Target, an Imm30 family immunity protein from Nostoc sp.: MNQNNLLAILRQNRLMQTQQQVTDFENALAEIANNPEQQNLSAYHLILDGQCQQPEVMFSLIDFLESFDIEEQIAAFIKVVPQLMINAPEWTKIIHDRILNDDSAFM

Starting nanobody (VHH), numbered sequentially along the chain: EVQLQASGGGLVQAGGSLRLSCAASRSLLEVLIEGWYRQAPGKQRELVASIIGEAVTIYPDSVKGRFAISRDNAENTVYLQMNSLKPEDTAVYYCNTLGKRYRNFWGQGTQVTVSS

All structures and effects on binding described here were computed, and none was measured.

The first variant carried Arg101Ser, in CDR3 of the nanobody, where the arginine made no stable contact with the target. The substitution was predicted to boost binding greatly, and the variant became the parent. Ser101 had no stable partner either, so the contacts did not explain the gain. Removing a long, positively charged side chain may have favored the loop's bound conformation.

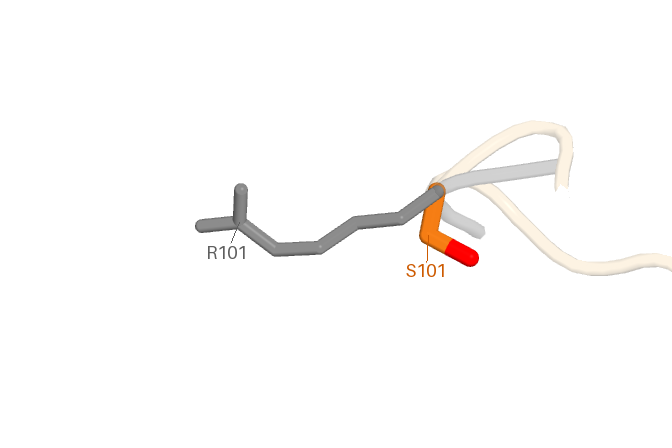
Arg101Ser, with no target residue near enough to draw; in the close-ups, old side chains are gray, new ones orange and target residues blue. In every panel, a dashed line is a polar contact in that particular model; the text goes by what most predictions agree on, which may be fewer bonds.

Asn104Leu changed a CDR3 residue that only grazed target Leu100 and Ala105 in the parent. Predicted affinity increased, and the substitution was carried forward. Leu104 lay against target Phe106, as did binder Leu98. A nonpolar side chain probably suited this hydrophobic patch better than an amide, which gives up hydrogen bonds to water when buried.

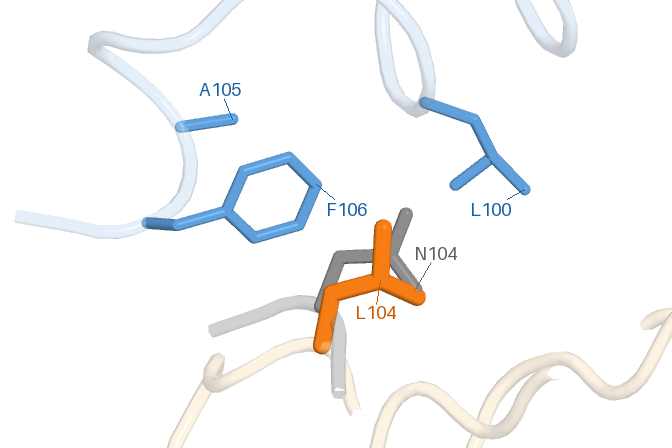
Asn104Leu with target Leu100, Ala105 and Phe106.

Gly53Gln added a side chain in CDR2, at a position in marginal contact with target Ile78. Predicted affinity was essentially unchanged, and the parent was retained. Gln53 and binder Ile33 both packed against Ile78, while binder Tyr37 contacted target Asn101 and binder Arg45 formed a backbone hydrogen bond with it. However, Ile33 lost target His96, and binder Ile52 lost target Phe77 and His96. The gains and losses may have offset one another.

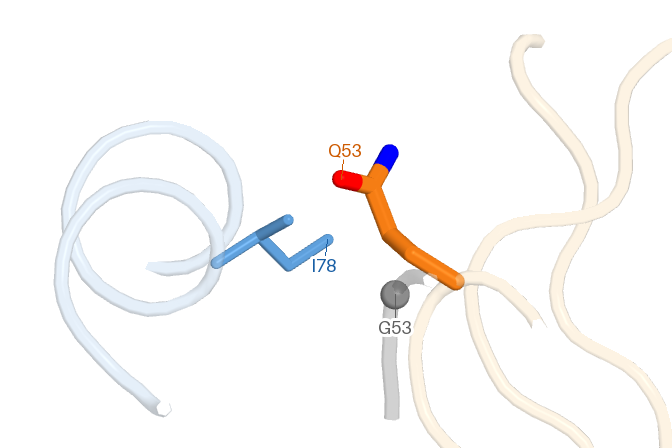
Gly53Gln with target Ile78.

Tyr102Phe removed the hydroxyl from a CDR3 ring that rested against target Glu71 and Ile74. The variant was predicted to bind about as tightly as the parent and was not adopted. Phe102 kept both contacts, although binder Leu98 and Leu104 no longer reached target Phe106. The hydroxyl thus appeared dispensable, with the ring sufficient for packing against this helix.

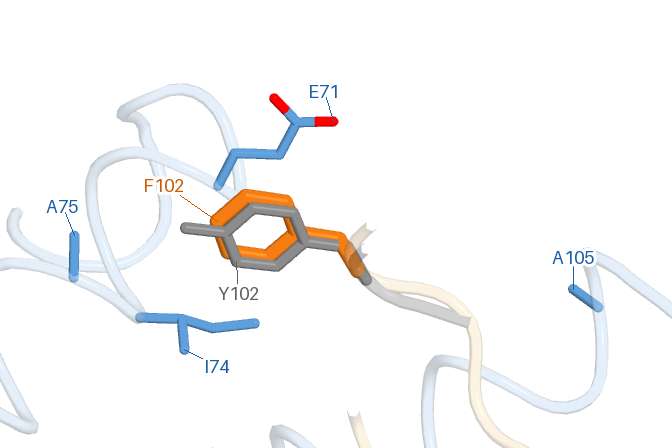
Tyr102Phe with target Glu71, Ile74, Ala75 and Ala105.

In Val31Ala+Ile58Leu, the CDR1 valine had no persistent target contact, whereas the CDR2 isoleucine sat against target Met85, Lys93 and His96. The pair was expected to help, and this variant became the parent. Ala31 remained out of contact, and Leu58 kept the same partners. Elsewhere, binder Leu104 gained target Asp103 and binder Leu98 lost target Phe106. Leucine may have fitted the surface better by branching farther from the backbone, but the benefit could not be assigned to either substitution alone.

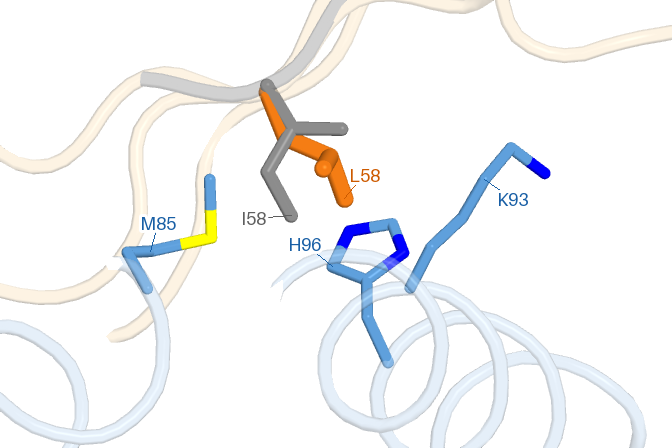
Ile58Leu with target Met85, Lys93 and His96.

Ser101Gln lengthened a CDR3 side chain that, in the new parent, brushed target Glu71. No appreciable change in binding was predicted, and serine was kept. Gln101 found no stable partner; binder Leu98 regained target Phe106, while binder Leu104 lost target Asp103. The tolerance of a longer neutral residue suggested that small size was not the main advantage of serine over arginine.

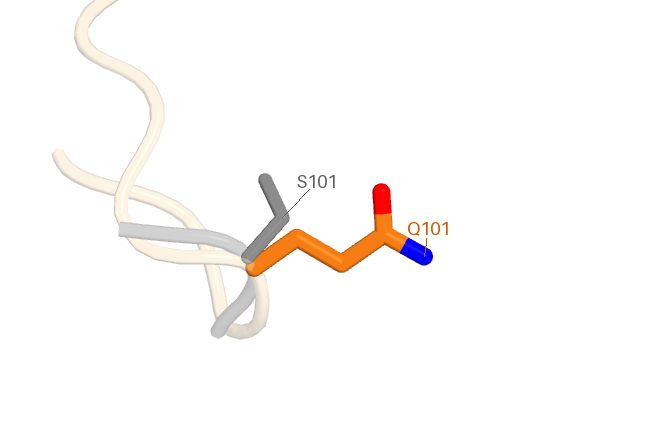
Ser101Gln, with no target residue close enough to be shown.

Ser101Asn placed a shorter amide at the same site, again replacing the serine's faint contact with target Glu71. Predicted affinity stayed about level, and the parent stood. Asn101 made no lasting contact, and binder Leu104 again lost target Asp103. Serine, glutamine and asparagine therefore seemed interchangeable, as might be expected of neutral polar residues at the edge of an interface.

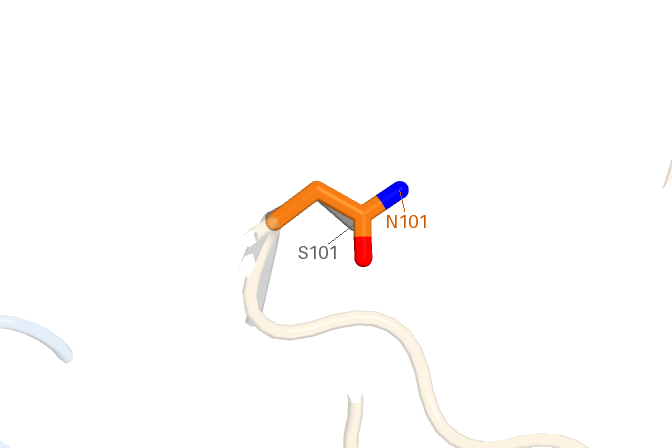
Ser101Asn, with no target residue within drawing range.

Leu58Arg replaced the CDR2 leucine lying against target Met85, Lys93 and His96. It was predicted to diminish binding sharply and was discarded. The variant could not be placed reliably on the target, so its contacts were unknown. Arginine would plausibly have brought a positive charge close to Lys93 while disturbing the nonpolar packing against Met85.

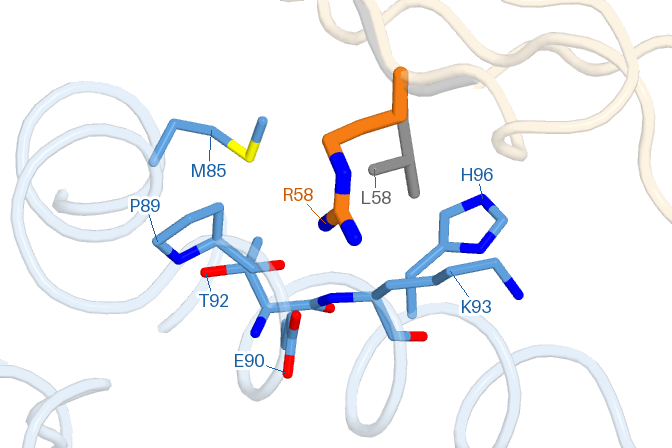
Leu58Arg, overlaid on the parent's pose, with target Met85, Pro89, Glu90, Thr92, Lys93 and His96.

Gly53Arg+Val56Thr altered two CDR2 residues: the glycine skimmed target Ile78, and the valine nestled against target Val81, Pro82 and Met85. Predicted affinity was much lower, and neither substitution was kept. The nanobody shifted on the target, Arg53 made no stable contact, Thr56 retained only Val81, and binder Ile52 lost target Phe77. Threonine resembles valine in shape but replaces a methyl group with a hydroxyl, a likely mismatch for this nonpolar patch. The arginine may also have contributed.

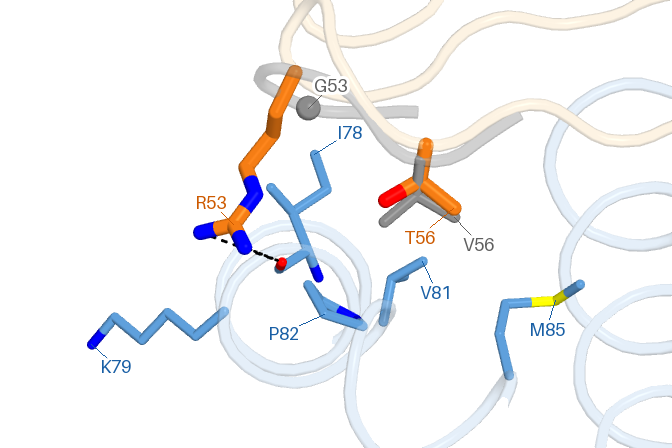
Gly53Arg+Val56Thr with target Ile78, Lys79, Val81, Pro82 and Met85.

Leu98Pro affected a residue near the beginning of CDR3 that contacted target Ile74. The variant was predicted to bind far more weakly and was set aside. In a shifted pose, Pro98 touched target Ile74, Ile99, Leu100, Ala105 and Phe106. Binder Ile33 gained target Ile78 and Leu100, and binder Tyr37 hydrogen-bonded to the backbone of Leu100. Yet binder Ile33 and Leu47 both lost target His96, and binder Ile52 lost target Phe77. Proline, which restricts the backbone and lacks an amide hydrogen, may have distorted the base of the loop, and the added contacts evidently did not compensate.

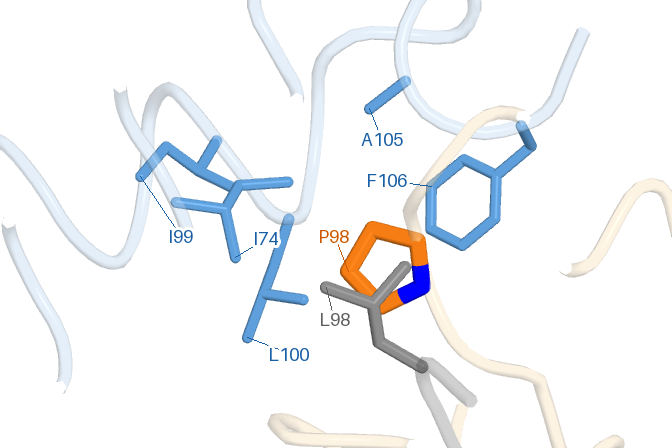
Leu98Pro with target Ile74, Ile99, Leu100, Ala105 and Phe106.

Tyr102Pro exchanged the CDR3 aromatic ring lying on target Glu71 and Ile74 for a small cyclic residue. Predicted affinity decreased steeply, so tyrosine was retained. No dependable binding geometry emerged. Because phenylalanine had been tolerated, loss of the ring, a constrained loop backbone or both were likelier causes than loss of the hydroxyl.

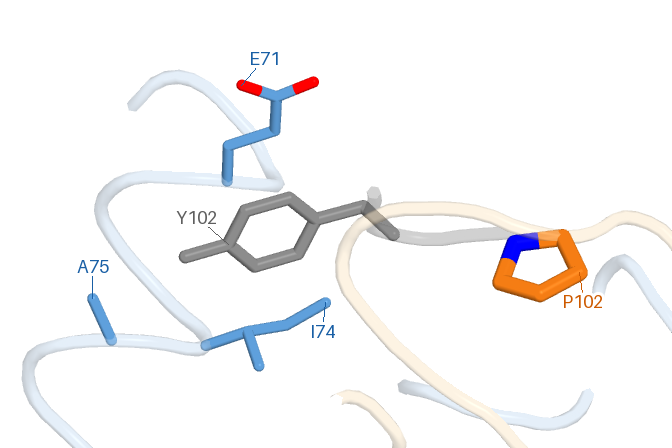
Tyr102Pro, superimposed on the parent's pose, with target Glu71, Ile74 and Ala75.

Gly53Ala+Tyr102Lys combined a change at the CDR2 glycine, which scarcely reached target Ile78, with one at the CDR3 tyrosine against target Glu71 and Ile74. The combination was expected to hurt considerably and was not taken forward. Ala53 still only grazed Ile78, Lys102 kept both of the tyrosine's partners, and binder Ile33 gained target Leu100, so the contacts offered little explanation. Since position 53 had accepted glutamine, the lysine was the more likely cause, though it was not tested alone. A flexible chain may have covered Ile74 less well than a ring, despite the opposite charge on Glu71.

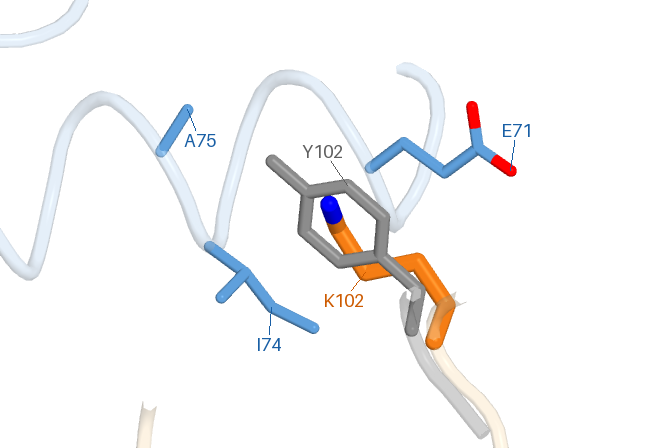
Tyr102Lys with target Glu71, Ile74 and Ala75.

Leu104Glu introduced a negative charge where the CDR3 leucine met target Leu100 and Asp103. Predicted affinity was far lower than that of the parent, which was kept. Glu104 held on to Leu100 but not Asp103; binder Leu98 gained target Leu100, and binder Val56 lost target Met85. The carboxylate was probably repelled by target Asp102 and Asp103 and poorly suited to the nonpolar Leu100, consistent with the earlier preference for leucine over asparagine.

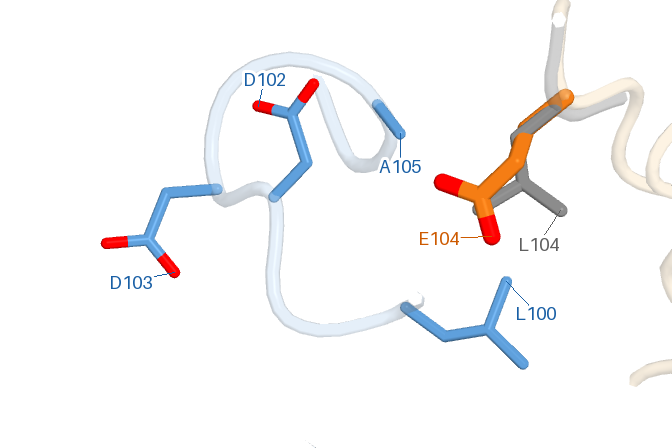
Leu104Glu with target Leu100, Asp102, Asp103 and Ala105.

Ile52Tyr+Leu104His put aromatic side chains in place of two aliphatic ones: the CDR2 isoleucine seated against target Phe77, Val81 and His96, and the CDR3 leucine against target Leu100 and Asp103. The pair was predicted to diminish binding severely and was dropped. The modelled complex was too uncertain for contacts to be assigned. Tyrosine may have been too bulky for the isoleucine's site, and histidine too polar to replace leucine, but their effects could not be separated.

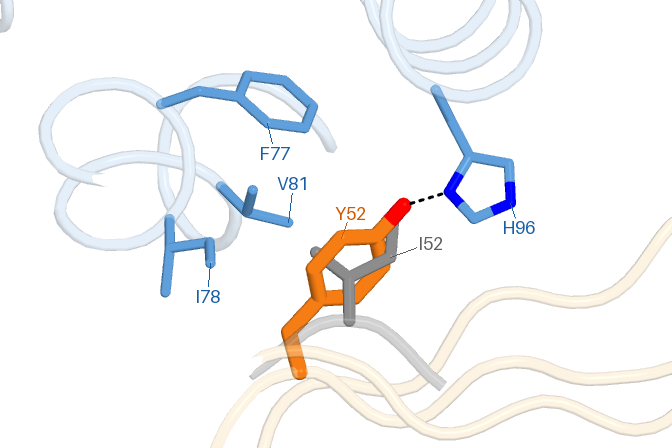
Ile52Tyr with target Phe77, Ile78, Val81 and His96.

Ile52Thr+Gly53Pro changed adjacent CDR2 residues, the isoleucine contacting target Phe77, Val81 and His96 and the glycine lightly touching target Ile78. This variant was predicted to bind much more weakly, leaving the parent in place. Its position on the target was unresolved. The smaller, polar threonine could have left a hydrophobic site underfilled, and proline could have prevented a turn that glycine allowed. Either might have been sufficient.

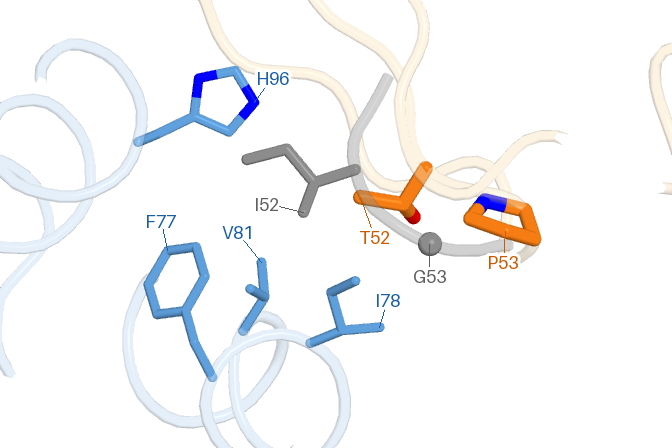
Ile52Thr+Gly53Pro with target Phe77, Ile78, Val81 and His96.

Leu58Gln substituted a neutral amide for the CDR2 leucine that bridged target Met85, Lys93 and His96. Predicted affinity decreased markedly, and leucine was kept. As with arginine, no trustworthy pose was obtained. Glutamine is uncharged, so repulsion from Lys93 could not account for both results. The simpler inference was that this position needed a hydrophobic side chain to cover Met85 and the aliphatic part of Lys93.

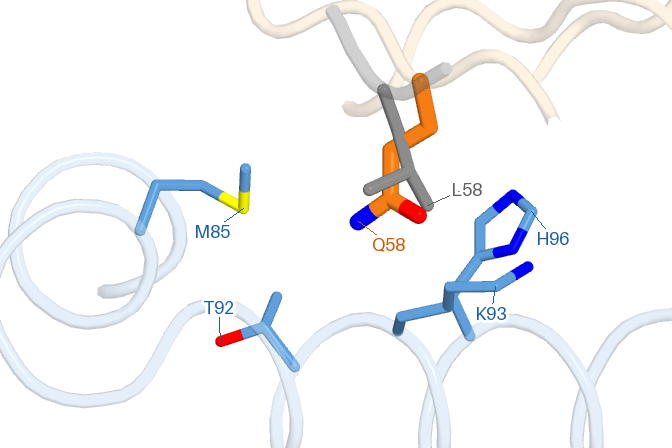
Leu58Gln, laid over the parent's pose, with target Met85, Thr92, Lys93 and His96.

Ile33Leu+Tyr102Thr involved the CDR1 isoleucine that leaned on target His96 and the CDR3 tyrosine against target Glu71 and Ile74. The substitutions were expected to hurt greatly and were not retained. The variant had no well-defined placement on the target. Loss of the aromatic ring fitted the pattern of the other variants at position 102, although altered branching beside His96 could also have mattered.

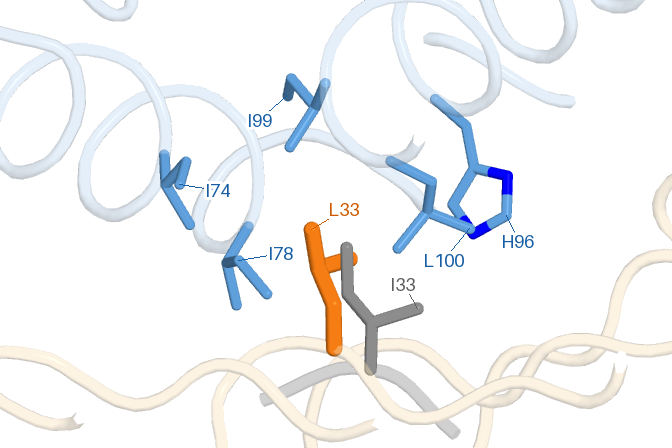
Ile33Leu with target Ile74, Ile78, His96, Ile99 and Leu100.

The best design overall carried Val31Ala+Ile58Leu+Arg101Ser+Asn104Leu. Its interface was modelled with confidence, and its predicted affinity was much higher than that of the starting nanobody.

Final sequence: EVQLQASGGGLVQAGGSLRLSCAASRSLLEALIEGWYRQAPGKQRELVASIIGEAVTLYPDSVKGRFAISRDNAENTVYLQMNSLKPEDTAVYYCNTLGKSYRLFWGQGTQVTVSS

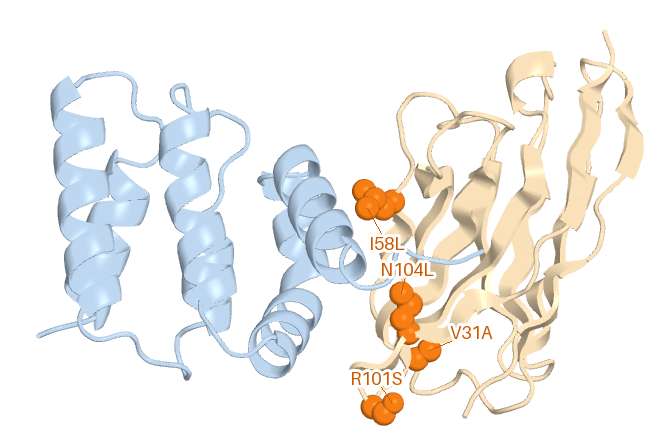
The final complex, with the target in pale blue, the nanobody in pale orange and side chains differing from the start as orange spheres.

Taken together, the predictions favored a largely hydrophobic binding surface laid across the target's helices. Target His96 was the hub, surrounded by binder Ile33, Leu47, Ile52 and Leu58 and hydrogen-bonded to binder Ser50. CDR2 appeared to need aliphatic side chains: Ile52 against target Phe77 and Val81, Val56 against target Val81, Pro82 and Met85, and Leu58 against target Met85 and Lys93. The evidence was most direct at position 58, since positions 52 and 56 were changed only in pairs. Binder Leu32 and Trp106, which were not varied, covered target Ile78 and Phe106, respectively.

In CDR3, the predictions favored Leu98 against target Ile74, tyrosine or phenylalanine at position 102 against target Glu71 and Ile74, and leucine at position 104 beside target Leu100. Position 101 made little contact and did better with a neutral polar residue than with arginine. The predictions argued against polar or charged residues at binder position 58, a negative charge near target Asp102 and Asp103, proline at binder position 98 or 102, and loss of the ring at 102. Variants that gained contacts elsewhere while loosening those with target Phe77 and His96 brought no predicted benefit.